The target is a pentapeptide repeat-containing protein from Acaryochloridaceae.

Target sequence: MTTSAEAGNPEHRQRLISTNACPQCDLQGADLTALDLRQANLQGANLQNANLNLTDLTTANLSNAVLTGASLIWTDFTAATLDGANFSEAIIAGGDRWGRALSFEKAILMDGTTAHP

Starting minibinder sequence: MTAKEFRKGARKYLKEKGIEEIPDENLDEGEEEFDYDELNRELEANRKNPGVSEKVKEKIKEQMKILKEIKEIVEKQ

The two are predicted to dock like this:
């Protein structure tokens, strides 16, 4: 099986920033540091290796997003929906910010195991 | 320092790297305390955790360097 490990689409990054919505977008490797992305629609987005450090994702929809290898240092997930999101090999740090998510049913954790809320 | 101050430093860091499309008005204005030293200790512990792959450890090291640069920007203001 061959996966396409392409760099993200810069136009999708700008769309996300300007409209706060980029479902199923290609944001691989995108630098989204410190952004206000509250209530963002990122359902199914490819955020592989993206930098989301210090980013506010409060109430965002990240259902089924691919966050494999992403950096989520001090990222605010308060009331965010993380169902099915894949955080395998991601960096998640910053105290209790992860634990404030609304839901993370079947999310894949940093170590590859499945979350049990 | 506050999360708002640190985020502002992060945006300045990004602007110096050529990423400056985002107005300050898109910066999250959270008022909570940002404890850099506590975060740095947590990252250091993760960097030394044998359950973490070497690929992830290298990423942590890179991010710690960036965070330190941001801290220095904030402290110069």
């Amino acid at each position: 099986m061959t996966t396409s490990a392409e760099a993200g689409n810069p136009e999708h990054r700008q769309r996300l920033i300007s409209t706060n919505a980029c479902p199923q977008c290609d944001l691989q490797g995108a630098d989204l540091t410190a952004l206000d992305l509250r209530q963002a629609n990122l359902q199914g987005a490819n955020l592989q290796n993206a930098n989301l450090n210090l980013t506010d994702l409060t109430t965002a929809n990240l259902s089924n997003a691919v966050l494999t290898g992403a950096s989520l240092i001090w990222t605010d997930f308060t009331a965010a929906t993380l169902d099915g999101a894949n955080f395998s090999e991601a960096i998640i740090a910053g105290g209790d910010r992860w634990g404030r998510a609304l839901s993370f049913e079947k999310a894949i954790l940093m170590d590859g195991t499945t979350a049990h809320p | 320092m506050t999360a708002k101050e640190f985020r502002k430093g992060a945006r300045k860091y990004l602007k110096e790297k050529g990423i400056e499309e985002i107005p300050d008005e898109n910066l999250d204005e959270g008022e909570e305390e940002f404890d850099y030293d506590e975060l740095n200790r947590e990252l250091e512990a993760n960097r030394k955790n044998p359950g973490v792959s070497e690929k992830v450890k290298e990423k942590i090291k890179e991010q710690m360097k960036i965070l330190k640069e941001i801290k220095e920007i904030v402290e110069k203001q």

All structures and binding outcomes here are computed predictions, not measurements.

## Variant 1

Q: What happens to predicted binding when the starting binder carries A3L+N26D+N46M?

A: It probably stays level, so the starting design remains the current lead. Binder L3 rests against target W74, as alanine did. D26 loses a backbone hydrogen bond with target D36, while M46, in helix 2, reaches target M110. The changes may offset each other or simply matter little.

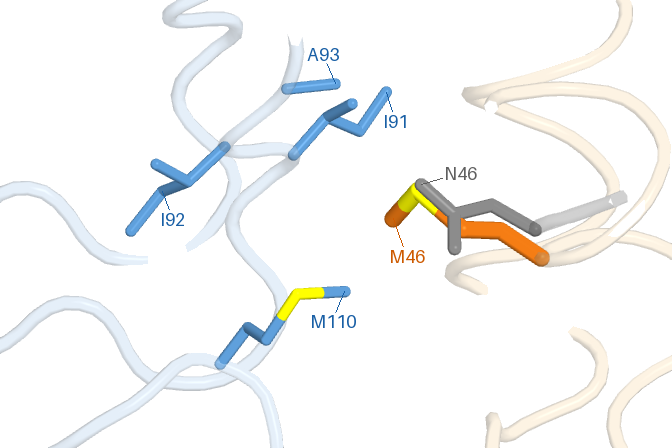
N46M near target I92, A93 and M110, with the old side chain gray, the new one orange and target residues blue. In every panel, a dashed line is a polar contact in that particular model; some don't hold up in repeat predictions, and the text doesn't count them.

## Variant 2

Q: True or false: E21A+E42Q+I60V would cost the binder some predicted binding.

A: True, much is lost, and no reliable bound arrangement emerges. In the current lead, binder E42 hydrogen-bonds to the backbone of target G94 and G95, I60 lies against target I91, and E21 has no lasting partner. Removing E42's charge or shortening I60 seems the likelier cause, but neither is tested alone.

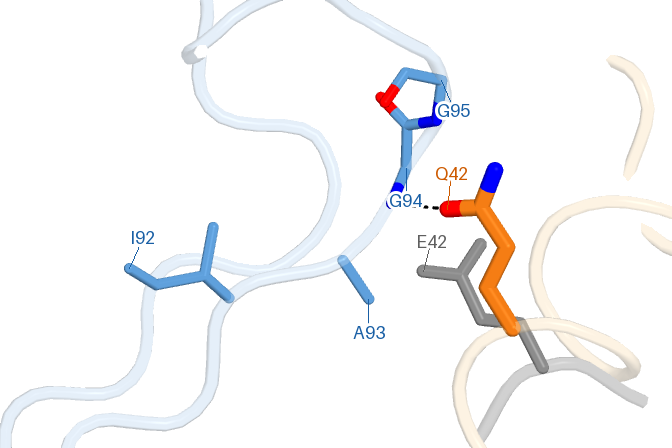
E42Q beside target A93, G94 and G95.

## Variant 3

Q: Explain how I19V changes modelled binding.

A: It leaves modelled binding about as is, and the current lead stands. Isoleucine in this binder loop leans on target D31, which the shorter valine only grazes. A few contacts elsewhere also fade, apparently at little cost.

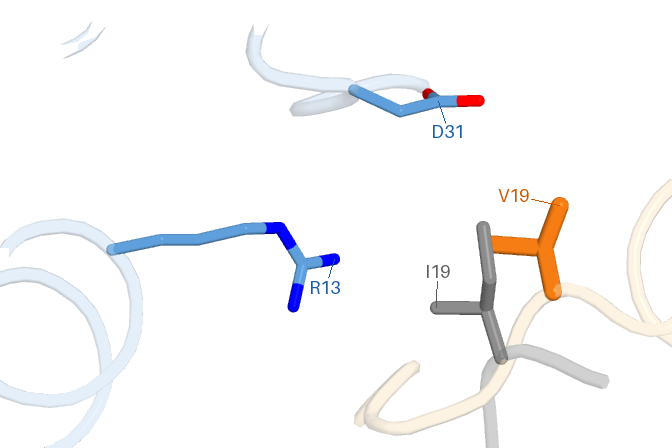
I19V with target R13 and D31.

## Variant 4

Q: Could you tell me whether I19V+E20P+K59N is likely to hurt the interaction?

A: No, it is predicted to help, and this variant becomes the current lead. In binder helix 3, K59N trades hydrogen bonds to target N49 and the G69 backbone for packing against target I91. Binder V19 and P20 brush target R13, and proline may stiffen their loop. Since I19V alone is neutral, the gain plausibly involves one or both of the other edits.

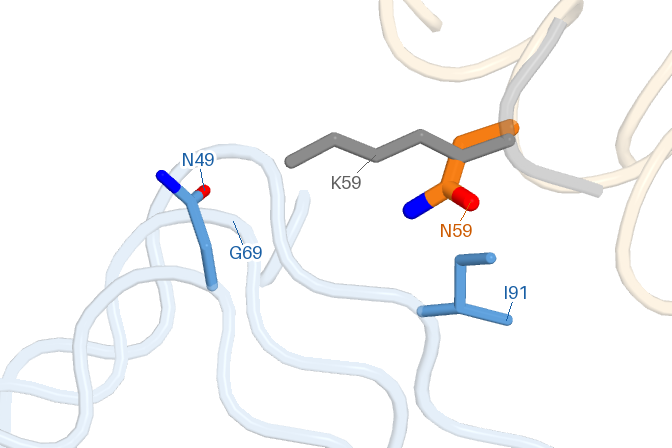
K59N among target N49, G69 and I91.

## Variant 5

Q: What happens to predicted binding with E21M+E32Y+E42D?

A: It probably deteriorates sharply. Binder E32 lies against target W74 and forms a salt bridge with target R97; tyrosine does neither. Binder D42 keeps its charge but, apparently too short, loses the hydrogen bonds to target G94 and G95. M21 only skims target T33 and L35. Losing either E32 or E42 could explain the drop.

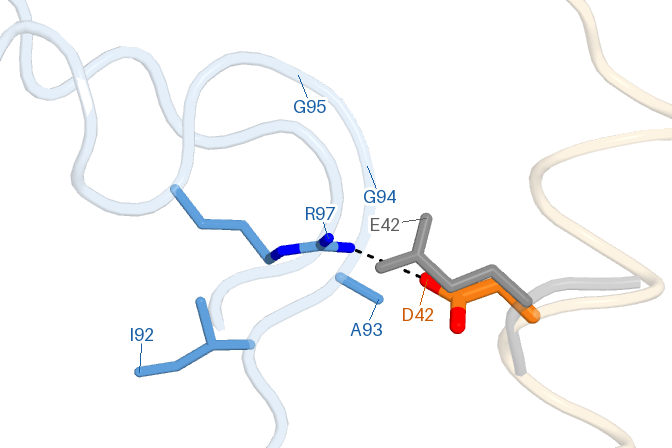
E42D near target A93, G94, G95 and R97.

## Variant 6

Q: True or false: V56M+L67M would reduce the computed binding.

A: True, binding is predicted to fall. In binder helix 3, M56 keeps the contact with target E89 and adds I91 and M110, while position 67 moves from target I73 to the polar N53. Giving up a good hydrophobic pairing may outweigh the added contacts, though the edits are not separated.

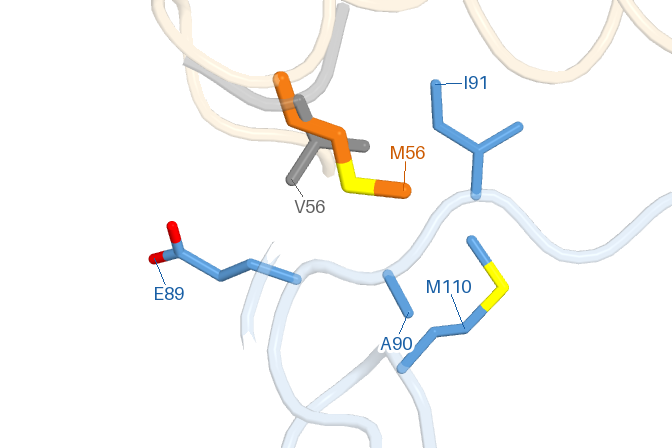
V56M with target E89, I91 and M110.

## Variant 7

Q: Explain briefly how A3L+E21L changes predicted binding.

A: It boosts predicted binding, and both edits join the current lead. Binder E21 only brushes target R13, whereas L21 settles against Q14 and I17 on a target helix, giving I17 a nonpolar partner. Binder position 3 keeps its contact with target W74. The new contacts point toward L21, but L3 may contribute too.

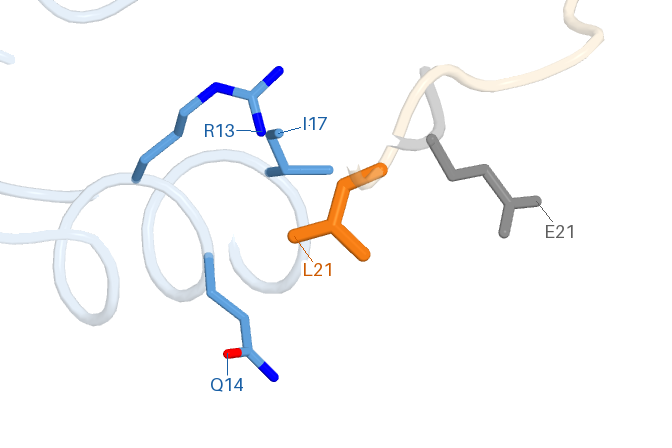
E21L beside target R13, Q14 and I17.

## Variant 8

Q: Could you let me know whether E29L is likely to hurt the interaction?

A: No, the predicted interaction stays about the same, and the edit is not kept. Binder E29 has no consistent partner, and leucine only grazes target R38, probably burying too little surface to matter. A new hydrogen bond from binder R7 to the target A34 backbone brings no evident benefit.

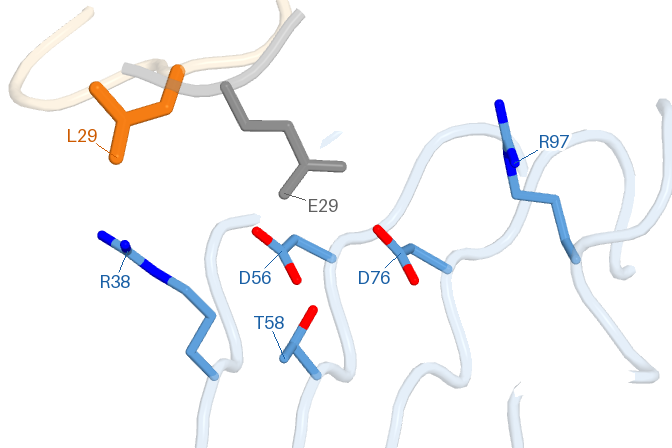
E29L with target R38, D56 and R97.

## Variant 9

Q: What happens to modelled binding when the binder carries L3I+L39S+I60M?

A: It probably deteriorates severely, and the binder can no longer be placed with confidence. In the current lead, L39 in helix 2 nestles among target I73, W74 and A93, a hydrophobic patch that small, polar serine would cover poorly. The other edits alter the side chains facing target W74 and I91, so they may share the blame.

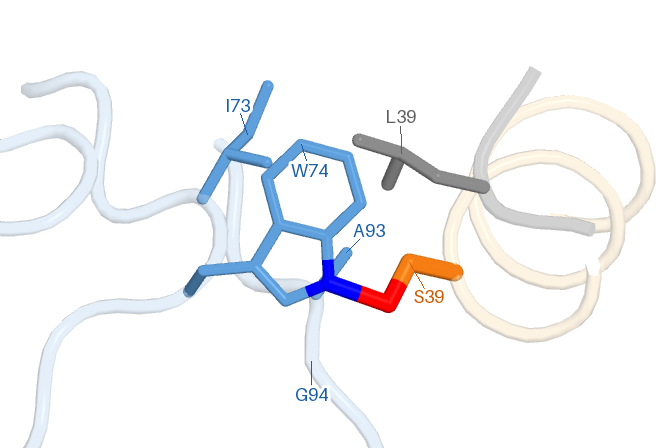
L39S with target I73, W74 and A93.

## Variant 10

Q: True or false: E25K+N26E+G51K would cost some predicted binding.

A: False; predicted binding is retained, and the current lead is unchanged. Binder K25 gains a salt bridge with target D36 but also approaches the positive target R38, so attraction and repulsion may cancel. Binder loop positions 26 and 51 make no lasting contact before or after.

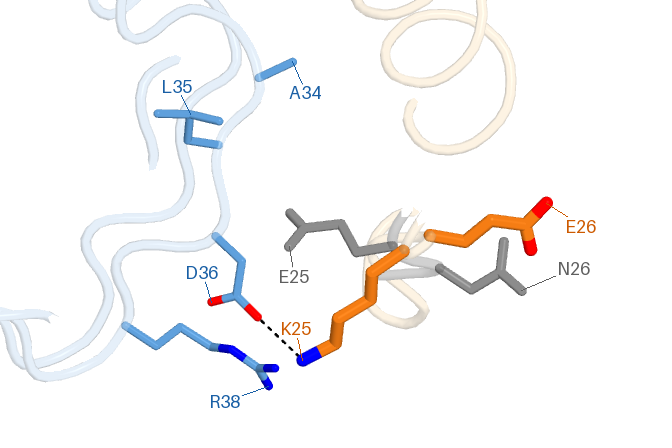
E25K+N26E near target L35, D36 and R38.

## Variant 11

Q: Explain how L14A+G51A changes computed binding.

A: It leaves computed binding roughly as is, and neither edit is kept. Trimming L14 in binder helix 1 removes its packing with target D31 and T33, but binder V19 now rests against D31 and may compensate. Binder position 51 still has no steady partner.

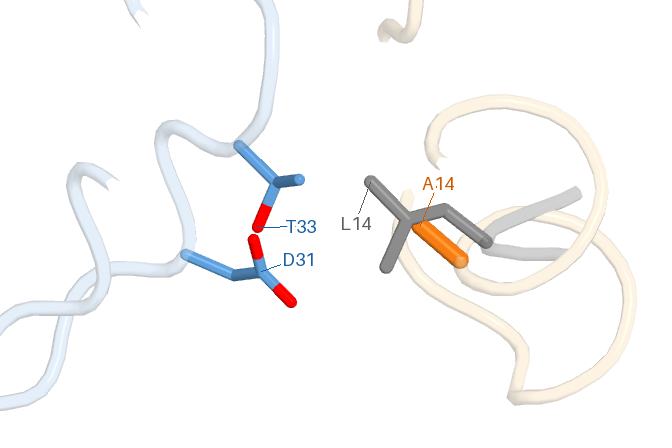
L14A beside target D31 and T33.

## Variant 12

Q: Would you say R7A+E32R is likely to hurt the interaction?

A: Yes, it is predicted to hurt badly. Binder R7 lies along target A34 and L54 and hydrogen-bonds to the L54 backbone; alanine hardly reaches either. E32R replaces the salt bridge to target R97 with a meeting of like charges. Either change could be costly, and a new salt bridge to target D76 does not rescue the variant.

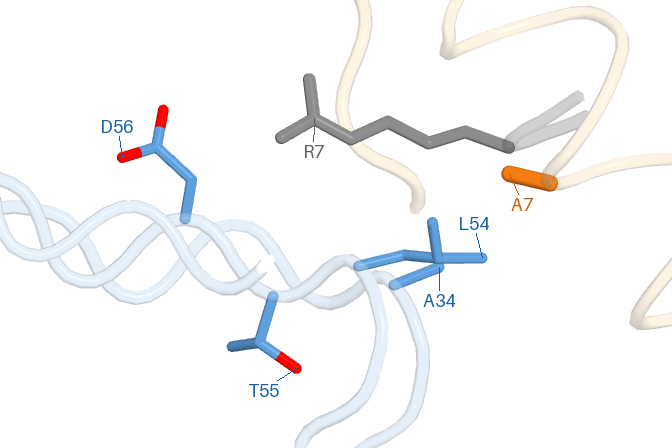
R7A with target A34 and L54.

## Variant 13

Q: What happens to predicted binding when the binder carries N26I?

A: It probably improves, and N26I enters the current lead. Asparagine at this loop position has no stable contact, while isoleucine sits against target L35 and D36. Neighbouring binder L27 exchanges packing with target D36 for a backbone hydrogen bond to target R38. Aspartate and glutamate at position 26 found no steady partner earlier, which suggests that this spot suits a nonpolar side chain.

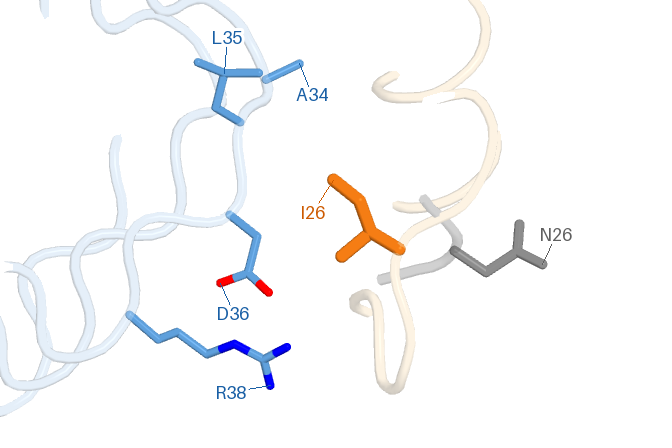
N26I near target L35, D36 and R38.

## Variant 14

Q: True or false: I22W would cost the binder some modelled binding.

A: True, the predicted loss is large. Binder I22 only skims target R13. Tryptophan reaches target Q14 and I17, but binder L21 loses its contact with Q14, and binder R11 and L14 lose theirs with target A34 and D31. The bulky ring seems to compete with L21 and shift the binder, at a cost that new contacts elsewhere do not repay.

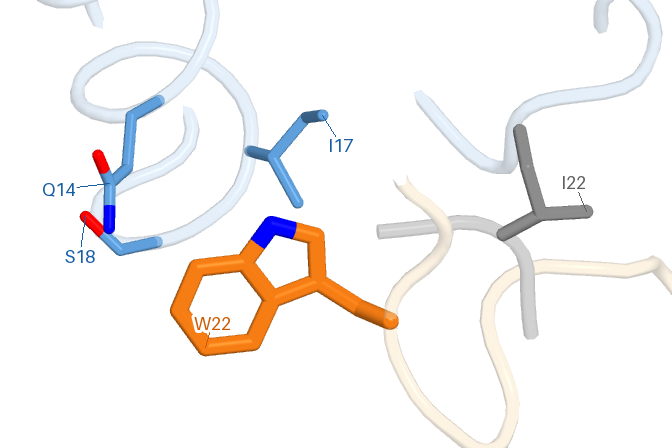
I22W near target Q14, I17 and S18, with the old binder laid onto the new pose.

## Variant 15

Q: Explain briefly how K12Q changes predicted binding.

A: It leaves predicted binding essentially as is, so the current lead stays. Neither side chain at this helix 1 position engages the target, which probably explains why the charge is dispensable.

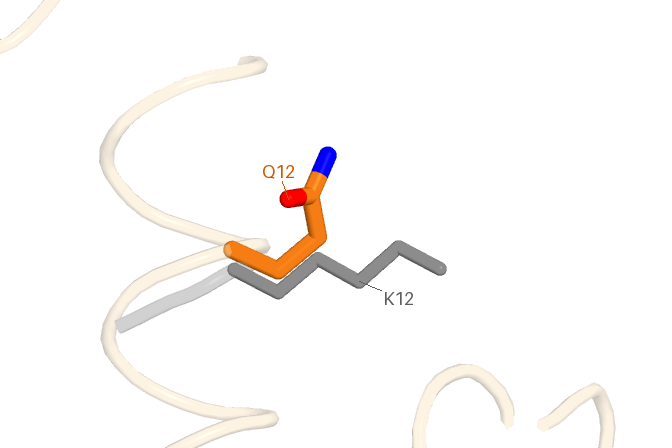
K12Q, with no target residue close enough to be drawn.

## Variant 16

Q: Could you tell me whether I22L+Q63M+L67A is likely to hurt the interaction?

A: Yes, the predicted damage is severe, and no dependable pose remains. In the current lead, Q63 hydrogen-bonds to target N51 and N53 and lies against S71 and I73. Methionine cannot reproduce those amide bonds, and alanine at binder position 67 would probably fall short of target I73. These losses cannot be separated from each other or from I22L.

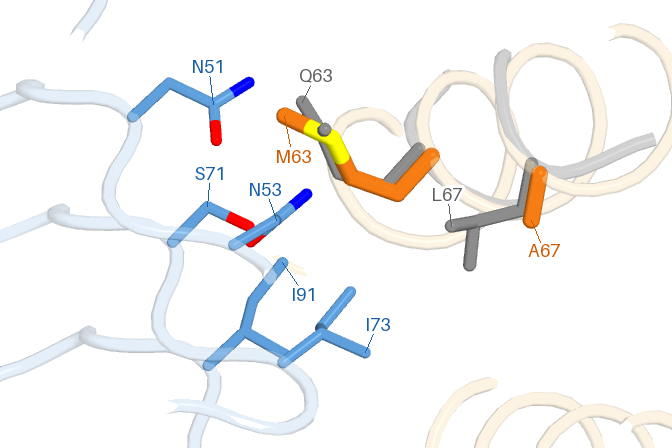
Q63M+L67A near target N51, N53, S71 and I73, with the variant laid onto the earlier design's pose.

## Variant 17

Q: What happens to computed binding with P20E+L21Q+G30D?

A: It probably deteriorates. Binder Q21 keeps the contact with target Q14 but loses I17, consistent with a preference for leucine there. E20 retains the backbone hydrogen bond to target R13, though the loop may loosen without proline. Binder D30 finds no partner, and L27 loses its hydrogen bond to target R38.

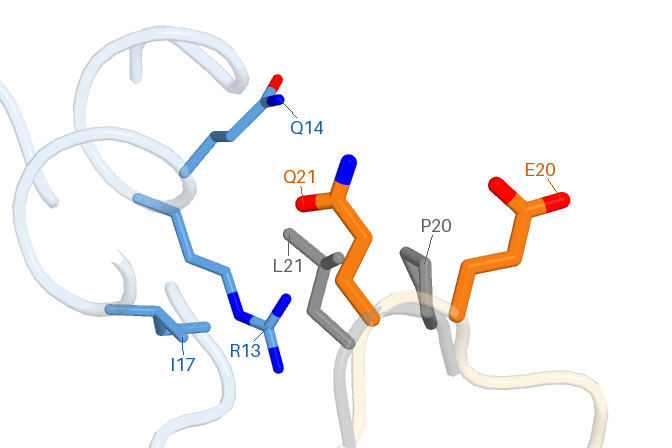
P20E+L21Q beside target R13, Q14 and I17.

## Variant 18

Q: True or false: V19M+L39V+L43D would cost some predicted binding.

A: True, a great deal is lost, and the binder's placement becomes uncertain. In the current lead, L39 and L43 both cover target I73. Valine shortens the first, and aspartate would press a charge against a nonpolar surface. These look more damaging than V19M at the fringe, although no edit is isolated.

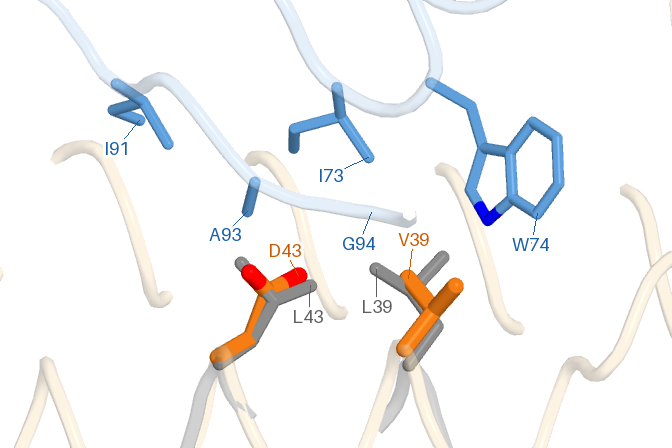
L39V+L43D near target I73, W74 and A93, with the variant laid onto the earlier design's pose.

## The final design

The best design carries A3L+I19V+E20P+E21L+N26I+K59N, from variants 4, 7 and 13. It is predicted to bind far better than the start, with a confidently modelled interface.

Final sequence: MTLKEFRKGARKYLKEKGVPLIPDEILDEGEEEFDYDELNRELEANRKNPGVSEKVKENIKEQMKILKEIKEIVEKQ

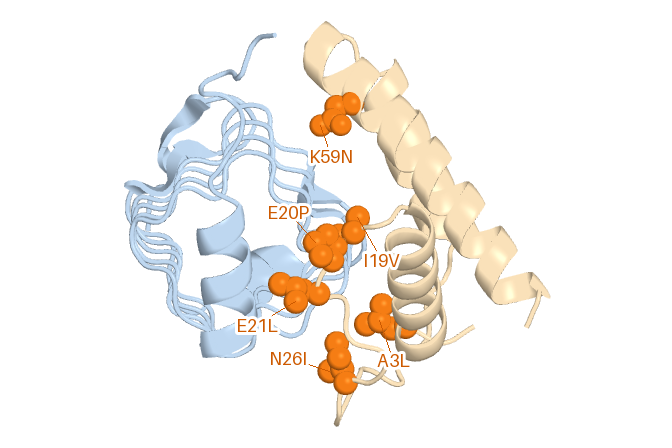
The whole final complex, with the target pale blue, the binder pale orange and side chains that differ from the start as orange spheres.

## What this target wants

The predictions favor hydrophobic cover for target I73, W74, I91 and A93, supplied by binder L3, F34, L39, L43, I60 and L67. They also favor nonpolar loop residues: L21 against target I17 and, most clearly, I26 against target L35. Binder P20 and N59 belong to a favorable combination, though their separate worth is unknown.

Around this packing, the favored designs keep specific polar partners. Binder R7 bonds to the target L54 backbone, E32 pairs with target R97, E42 reaches the target G94 backbone, and Q63 bonds to target N51 and N53. Binder positions 12, 14, 25, 29 and 51 tolerate the edits tried.

The predictions disfavor tryptophan at binder position 22. On the less direct evidence of combined edits, they also argue against shrinking the hydrophobic core residues, making them polar, swapping helix 3 contact residues for methionine, or changing the length or charge of the polar partners. An added contact is a poor trade when it displaces a well-matched one.